Designing a minibinder against ribosomal protein bL9

The starting design is a 66-residue minibinder that lays two helices against large ribosomal subunit protein bL9 from the Bacteroidota/Chlorobiota group. All structures and binding outcomes here come from computation, not experiment.

Target sequence: MKVILTEDHDTLGIKGDLVEVKPGYGQNYLIPRQMAVVATKSTIKRYAEERRQAAHKIEAARGNAEKLAARLNGTEILIPVRTGEEGRLFGTVTTQQITDELTALGYDIDRRKVSLAEDIKTVGEYPATVRIHPEITSEITIKVVAEEESV

Starting binder: SPPPPTVDELFVMRGQTLDAIDALLERVDEVAGQGESPDAKVEMDELLRQLNEYFRRFDDIVAALQ

Predicted starting complex, target first:
């Protein structure tokens, strides 16, 4: 009899495989334990449809990442910092600070996806790379400015 | 061994695999409508074997895209 595995099996195959088994093994062991279902026209089509839905989700995720990359590319992030002489920072600009500003602008970006080519030690403009999806990146501009004194 | 496919290549392979699955499912419907004969049973067995191969190929592509 032909069955579709509903879970991985040590010798028959992996979840979703169409395999032939002895009728007794299928009817008395696999099916009662919910380890397989009978391969019928309707079950085969159902498992094919589940694969189509997974493909649609992946395609949608990539499309959303492309839209996000297009919006984010060329975005300017303003980071006011305390400075000493000649615009030197007392510390550095971190990826977390960049991510916090991106969040404030409405972007949901993991700080581990943000890369700086060099340490930021003075005021100025610096490129940063944001990895949004495999093979999809954006470049943003980090404008490091001296913090204005408040009253 | 050959280098791994790029993401763009994986999307092309996914589309080709889906097209093959759709064609095989259409053929399954046609053979099922022919009733139960020795020739129809042999063809159905081969169609299901090919369909499982393309299911595995599709699942591998999806895993690589995750």
């Amino acid at each position: 009899m032909k069955v579709i595995l509903t879970e991985d099996h040590d010798t028959l195959g992996i979840k979703g495989d169409l395999v032939e088994v002895k009728p007794g093994y299928g009817q008395n062991y696999l099916i009662p334990r919910q380890m397989a279902v009978v391969a019928t026209k309707s079950t085969i089509k159902r498992y094919a449809e589940e694969r189509r839905q997974a493909a649609h989700k992946i395609e949608a995720a990539r499309g959303n990442a492309e839209k996000l990359a297009a919006r984010l590319n060329g975005t300017e992030i303003l980071i006011p910092v305390r400075t000493g002489e000649e615009g030197r920072l007392f510390g550095t600009v971190t990826t977390q600070q960049i991510t916090d500003e991106l969040t404030a602008l409405g972007y949901d970006i993991d700080r581990r996806k943000v890369s700086l080519a060099e340490d930021i030690k003075t005021v100025g403009e610096y490129p940063a790379t944001v990895r949004i999806h495999p093979e999809i990146t954006s470049e943003i501009t980090i404008k490091v400015v001296a913090e204005e004194e408040s009253v | 061994s050959p280098p791994p496919p790029t993401v763009d290549e994986l999307f092309v392979m996914r589309g080709q695999t889906l097209d093959a699955i759709d064609a095989l499912l259409e053929r399954v419907d046609e053979v099922a409508g022919q009733g139960e004969s020795p020739d129809a049973k042999v063809e159905m067995d081969e169609l299901l074997r090919q369909l499982n191969e393309y299911f595995r190929r599709f699942d591998d592509i999806v895993a690589a895209l995750q």

On the binder's first helix, Phe11 rests on target Ile58, Glu59 and Arg62, while Asp8, Arg14, Asp22 and Asp29 form salt bridges. On its second, Leu48 and Asn52 lie against target Leu18, Phe55 and Phe58 flank target Arg51, and Val62 and Leu65 meet target Ile58.

Every mutation is in the binder. Each mutant is built from and compared with the parent sequence, meaning the best design so far.

1. Problem: What follows from Leu48 to Arg with Arg56 to Ala? Solution: Predicted affinity is much lower, and the mutant cannot be placed reliably. Leu48 packs against target Lys2, Leu18 and Ile44, a patch that probably disfavors a positive charge, and alanine cannot keep Arg56's salt bridge to target Asp17.

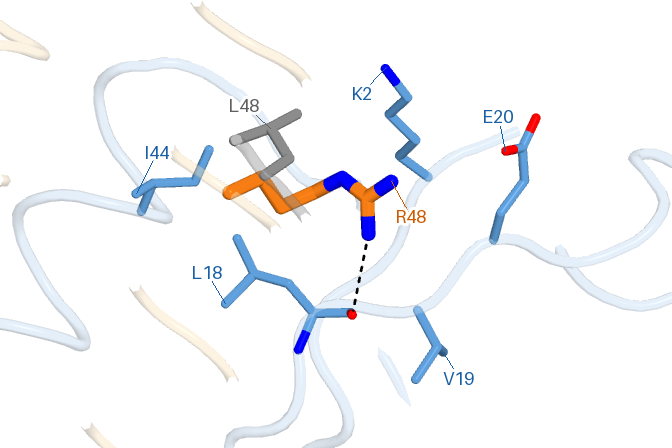
Leu48 to Arg near target Lys2, Leu18 and Ile44, with the old side chain gray, the new one orange and target residues blue. Each close-up shows one of several predicted models, with close polar atoms joined by dashes; some don't hold up in repeat predictions, and the text doesn't count them.

2. Problem: How do Asp45 to Trp and Phe55 to Met fare? Solution: The pair is expected to reduce affinity, and its binding mode is uncertain. Asp45 only grazes target Lys2, whereas Phe55 lies on target Ala48 and Arg51. Flexible methionine may cover that surface less well, though the bulky tryptophan could also be responsible.

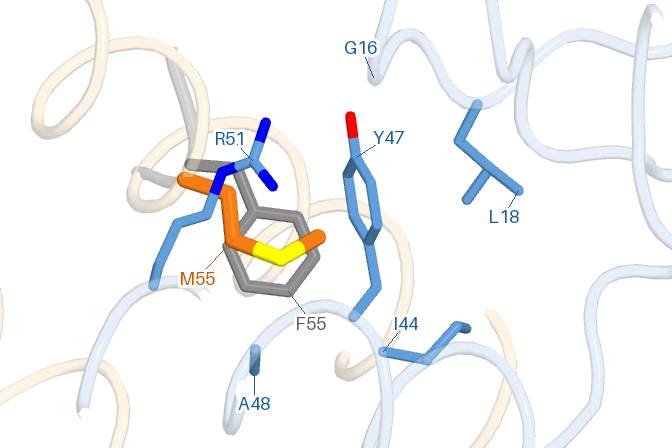
Phe55 to Met beside target Tyr47, Ala48 and Arg51.

3. Problem: What about Asp8 to Ser, Asp45 to Ser and Arg56 to Phe? Solution: These are predicted to be strongly deleterious, with no dependable model of the complex. The new side chains cannot form the salt bridges from Asp8 to target Arg62 and from Arg56 to target Asp17, a plausible cause.

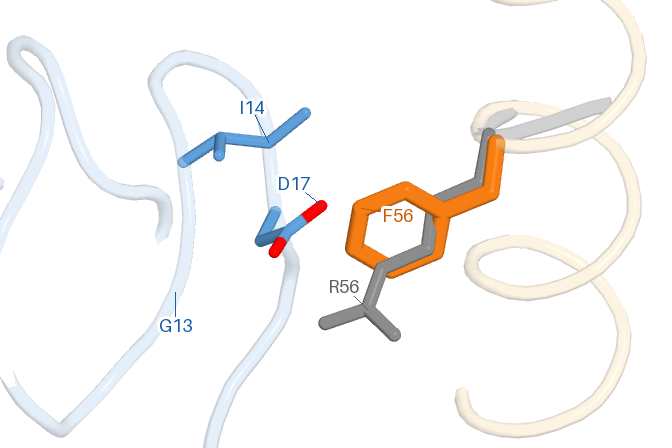
Arg56 to Phe near target Ile14 and Asp17, overlaid on the parent's pose.

4. Problem: What happens with Asp29 to Phe and Leu65 to Phe? Solution: Predicted affinity is far lower, and the binder's position is unresolved. Asp29 pairs with target Lys41 and Lys45, whose charges phenylalanine cannot balance. A ring may also fit poorly where Leu65 meets target Ile58.

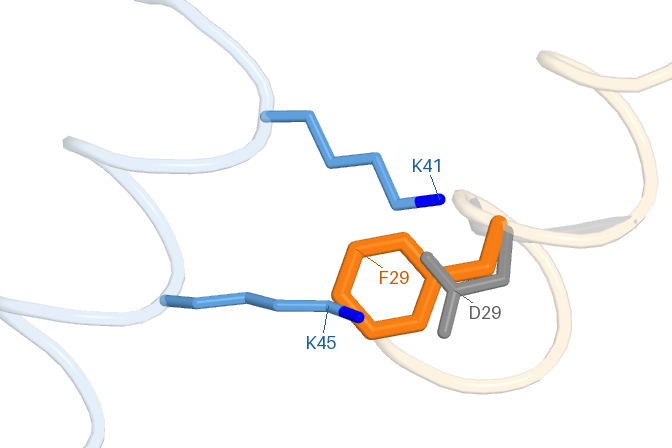
Asp29 to Phe near target Lys41 and Lys45, overlaid on the parent's pose.

5. Problem: What is the effect of Asp22 to Glu with Asp45 to Leu? Solution: It is predicted to be deleterious, and no clear pose emerges. Glutamate retains the charge that pairs Asp22 with target Arg52, and Asp45 has little contact to lose, so the contacts offer no clear explanation.

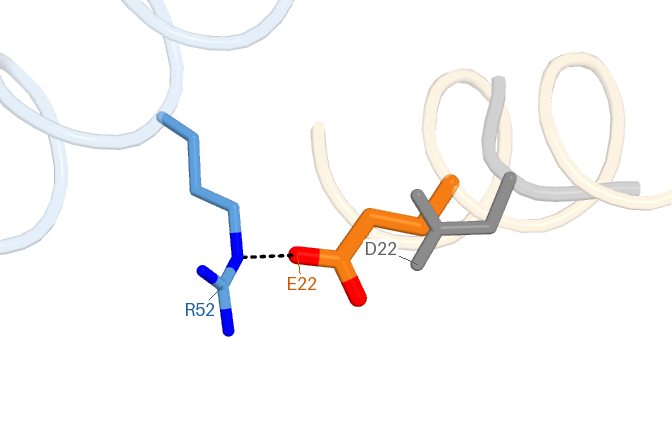
Asp22 to Glu beside target Arg52.

6. Problem: How do Arg14 to Met and Val62 to Phe change things? Solution: They are expected to enhance affinity greatly, and this mutant becomes the parent sequence. Arg14's salt bridge to target Glu59 and hydrogen bond to the target Ala55 backbone give way to methionine packing across target Ala55, Ile58 and Glu59. Phe62 keeps valine's contact with target Ile58 and also reaches target Ala54. Burying more nonpolar surface probably outweighs the lost polar bonds, which include Val7's backbone hydrogen bond to target Glu135.

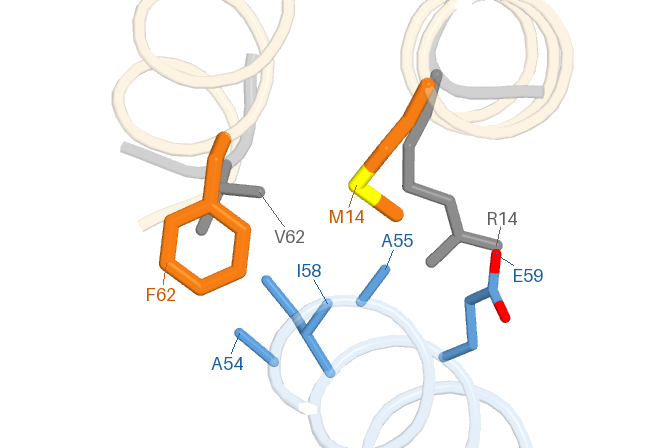
Arg14 to Met and Val62 to Phe around target Ala54, Ala55, Ile58 and Glu59.

7. Problem: What comes of Val7 to Asn with Arg56 to Lys? Solution: The combination is predicted to be neutral, so the parent stays. Asn7 loses valine's contact with target Arg62 but gains a backbone hydrogen bond to target Glu135. Lys56 preserves the salt bridge to target Asp17, suggesting that either positive side chain can serve.

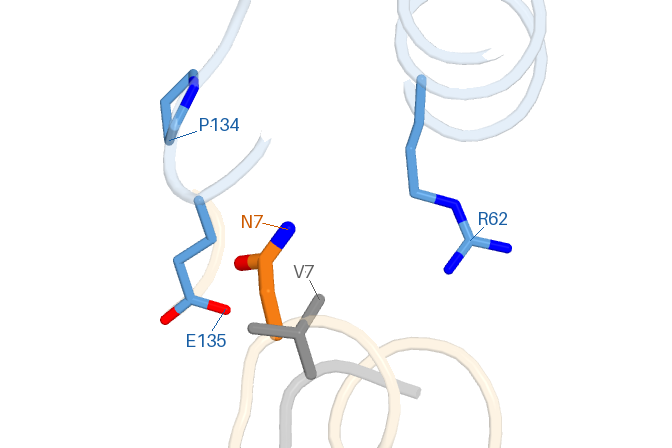
Val7 to Asn near target Arg62, Pro134 and Glu135.

8. Problem: How do Arg56 to Leu and Leu65 to Tyr perform? Solution: Predicted affinity is markedly lower. Leu56 gives up the salt bridge to target Asp17 and merely brushes target Lys15. Tyr65 still touches target Ile58, but Met14 loses contact with target Ala55 and Glu59, so the damage may extend beyond the missing charge.

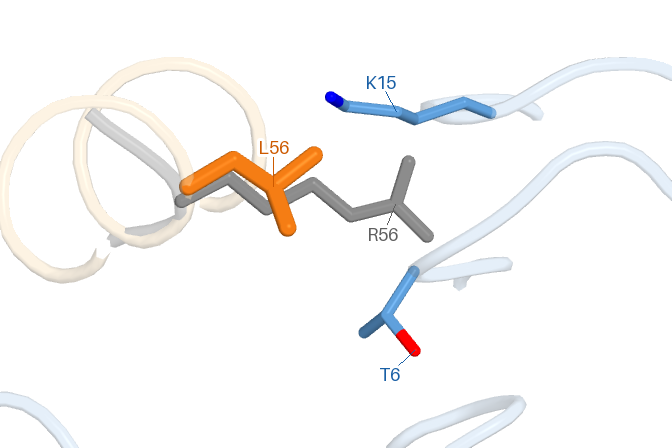
Arg56 to Leu near target Thr6 and Lys15, with the parent overlaid on the mutant's pose.

9. Problem: What do Phe11 to Tyr and Ser37 to Asp do? Solution: Predicted affinity is about the same, and neither is kept. Tyrosine's ring covers target Ile58, Glu59 and Arg62 as phenylalanine's does. Binder position 37 sits in a loop with no persistent target contact before or after.

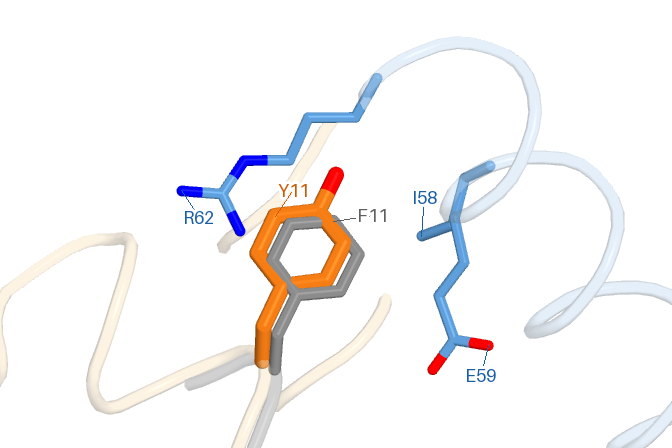
Phe11 to Tyr against target Ile58, Glu59 and Arg62.

10. Problem: What results from Phe58 to Asn, Asp59 to Glu and Leu65 to Pro? Solution: The set is expected to reduce affinity sharply, leaving the pose in doubt. Asparagine removes the ring lying on target Arg51 and Ala55, glutamate lengthens the side chain paired with target Arg51, and proline may distort the helix end beside target Ile58. Any of these could contribute.

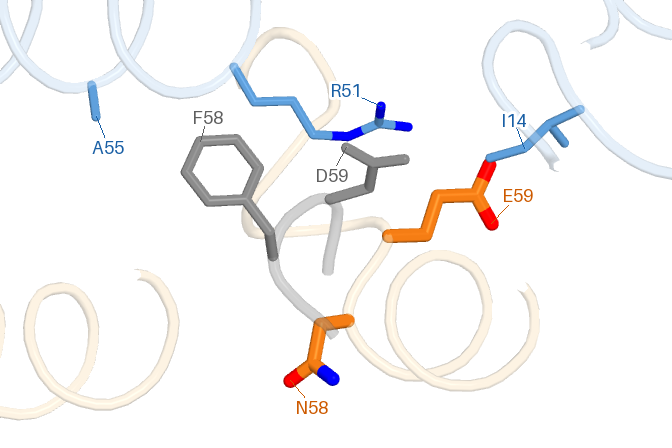
Asp59 to Glu and Phe58 to Asn near target Ile14, Arg51 and Ala55, overlaid on the parent's pose.

11. Problem: How do Val7 to Thr, Glu53 to Phe and Phe62 to Val compare with the parent? Solution: They are predicted to be neutral and are not carried forward. Thr7 trades contact with target Arg62 for a backbone hydrogen bond to target Glu135, and position 53 stays clear of the target. Val62 loses target Ala54 but keeps Ile58. This hints that Met14 matters more than Phe62 in mutant 6, although the other mutations could mask a loss.

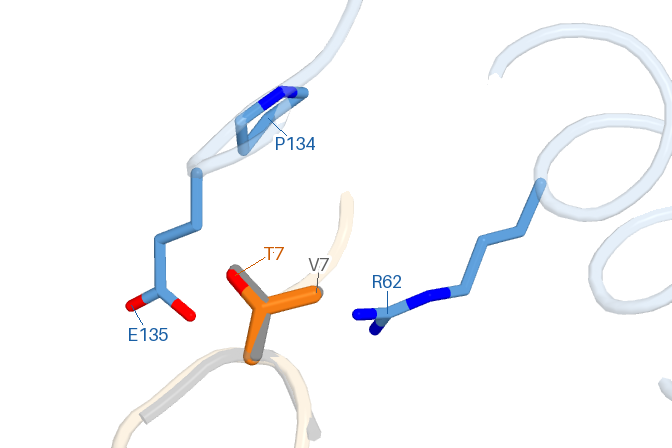
Val7 to Thr near target Arg62, Pro134 and Glu135.

12. Problem: What happens with Val7 to Thr, Phe11 to Tyr and Asn52 to Arg? Solution: Predicted affinity is higher, and all three enter the parent sequence. Thr7 hydrogen-bonds to target Glu135 in place of valine's packing, while Tyr11 keeps the ring's contacts. Binder Arg52, like the asparagine, lies on target Leu18 and hydrogen-bonds to its backbone. Elsewhere, Phe55 reaches target Tyr47, Asp59 touches target Ile14, and binder Leu18 gains a backbone hydrogen bond to target Arg52, though Leu48 leaves target Leu18. Thr7 and Tyr11 each appear in neutral mutants, which points toward the arginine without isolating it.

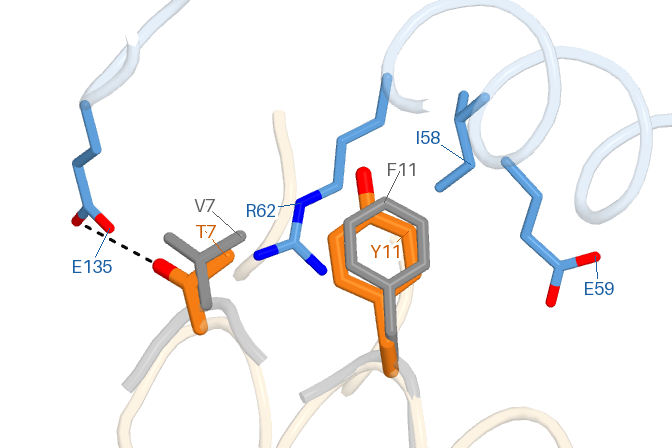
Phe11 to Tyr and Val7 to Thr beside target Ile58, Glu59, Arg62 and Glu135.

13. Problem: What about Phe58 to Leu with Phe62 to Lys? Solution: This pair is predicted to be highly deleterious and yields no trustworthy pose. Phe58 covers target Arg51 and Ala55, and Phe62 covers target Ala54 and Ile58. Since valine seems tolerated at 62, the likelier problems are a charge on this nonpolar patch or the lost ring at 58.

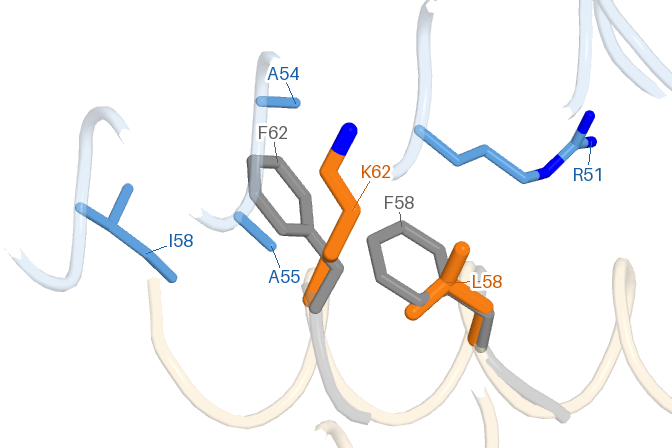
Phe62 to Lys and Phe58 to Leu near target Arg51, Ala54, Ala55 and Ile58, overlaid on the parent's pose.

14. Problem: How do Arg52 to Lys, Arg56 to Ile and Asp59 to Val fare? Solution: Predicted affinity is much lower, with no settled placement on the target. Nonpolar side chains cannot maintain the salt bridges from Arg56 to target Asp17 and from Asp59 to target Arg51. Lysine may also miss the hydrogen bond to the target Leu18 backbone.

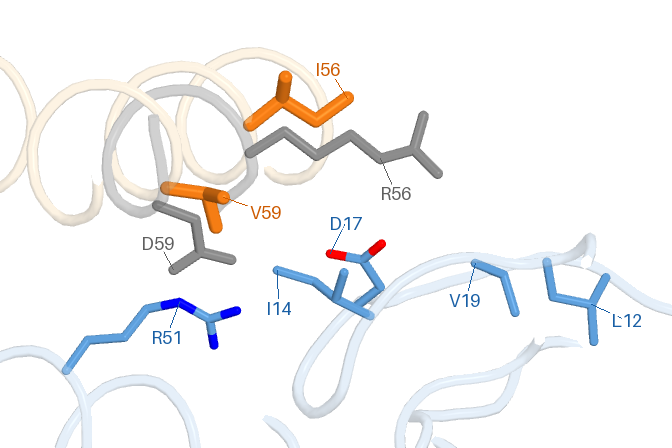
Asp59 to Val and Arg56 to Ile near target Ile14, Asp17 and Arg51, overlaid on the parent's pose.

15. Problem: What follows from Asp59 to Glu with Leu65 to Ala? Solution: The mutations are expected to reduce affinity substantially. Glu59 keeps the salt bridge to target Arg51 and adds a hydrogen bond to target Tyr47, but leaves target Ile14. Ala65 no longer reaches target Ile58, Phe55 loses target Arg51, and Met14 loses target Glu59. The lost packing probably outweighs the new bond.

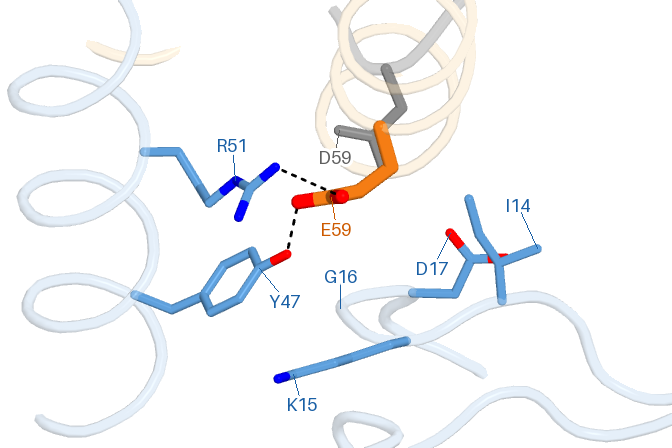
Asp59 to Glu among target Ile14, Asp17, Tyr47 and Arg51.

16. Problem: What is the effect of Asp22 to Pro with Leu65 to Phe? Solution: It is predicted to be severely deleterious, and the modelled arrangement is unreliable. Proline removes the charge paired with target Arg52 and may kink the first helix. Phenylalanine again replaces the leucine against target Ile58, but its own effect remains unknown.

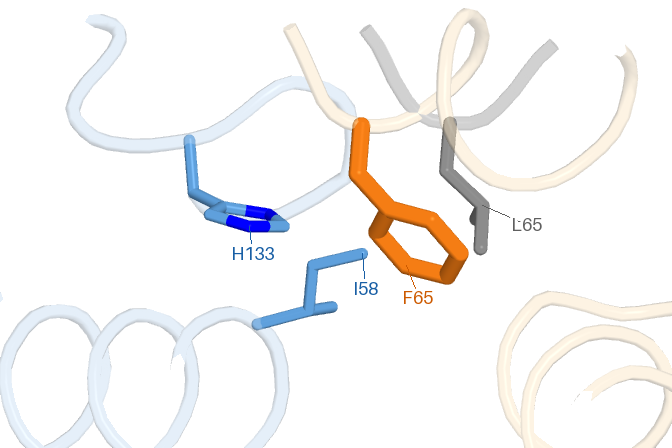
Leu65 to Phe near target Ile58 and His133.

17. Problem: What comes of Leu18 to Trp, Phe55 to Asp and Phe58 to Glu? Solution: Predicted affinity is far lower, and no convincing complex forms. Acids might seem to suit target Arg51, but they replace rings that also cover target Tyr47, Ala48 and Ala55. Tryptophan may additionally crowd the space where binder Leu18 packs on target Arg51 and Arg52.

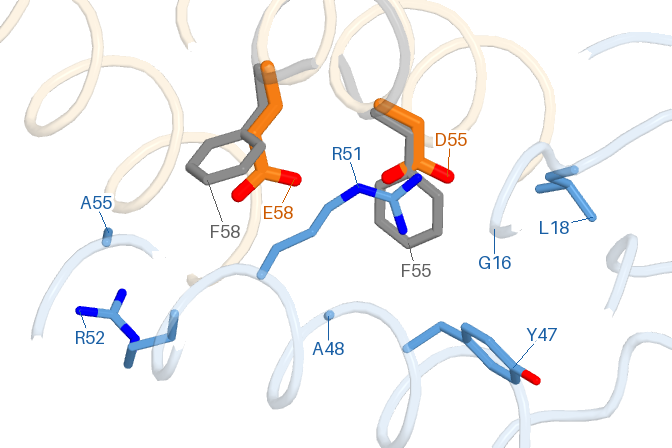
Phe55 to Asp and Phe58 to Glu near target Tyr47, Ala48, Arg51 and Ala55, overlaid on the parent's pose.

The best design overall is mutant 12, carrying Val7 to Thr, Phe11 to Tyr, Arg14 to Met, Asn52 to Arg and Val62 to Phe. Its interface is modelled with confidence, and its predicted affinity is much higher than the starting design's.

Final binder: SPPPPTTDELYVMMGQTLDAIDALLERVDEVAGQGESPDAKVEMDELLRQLREYFRRFDDIFAALQ

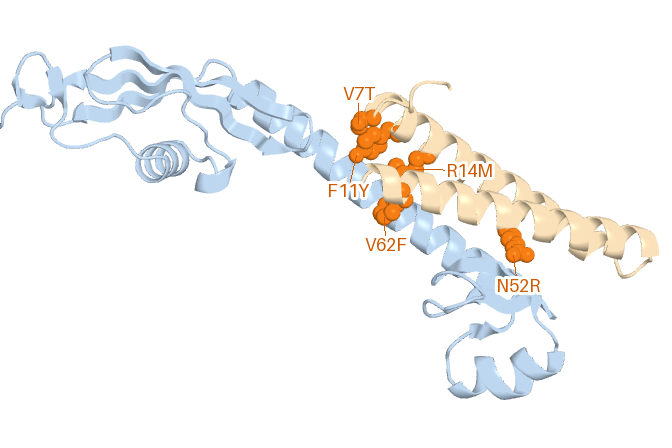
The final complex, with the target pale blue, the binder pale orange and side chains that differ from the start as orange spheres.

The predictions favor nonpolar coverage of the target's helical surface from Tyr47 to Arg62, especially around Ala55 and Ile58. On the binder, that means aromatic rings at 11, 55 and 58, methionine at 14, leucine at 18 and 65, and phenylalanine or perhaps valine at 62.

Around this core, they favor matched charges: binder aspartates at 8, 22, 29 and 59 facing target Arg62, Arg52, the Lys41 and Lys45 pair, and Arg51 respectively, plus arginine or lysine at 56 facing target Asp17. The best design also has binder Leu48 on target Lys2, binder Arg52 bonding to the target Leu18 backbone, and Thr7 bonding to target Glu135.

The predictions disfavor charges at the binder's nonpolar contacts, nonpolar replacements at 56, proline within the helices, and resizing Leu65. Because every mutant combines mutations, these preferences are inferred from patterns rather than established one position at a time.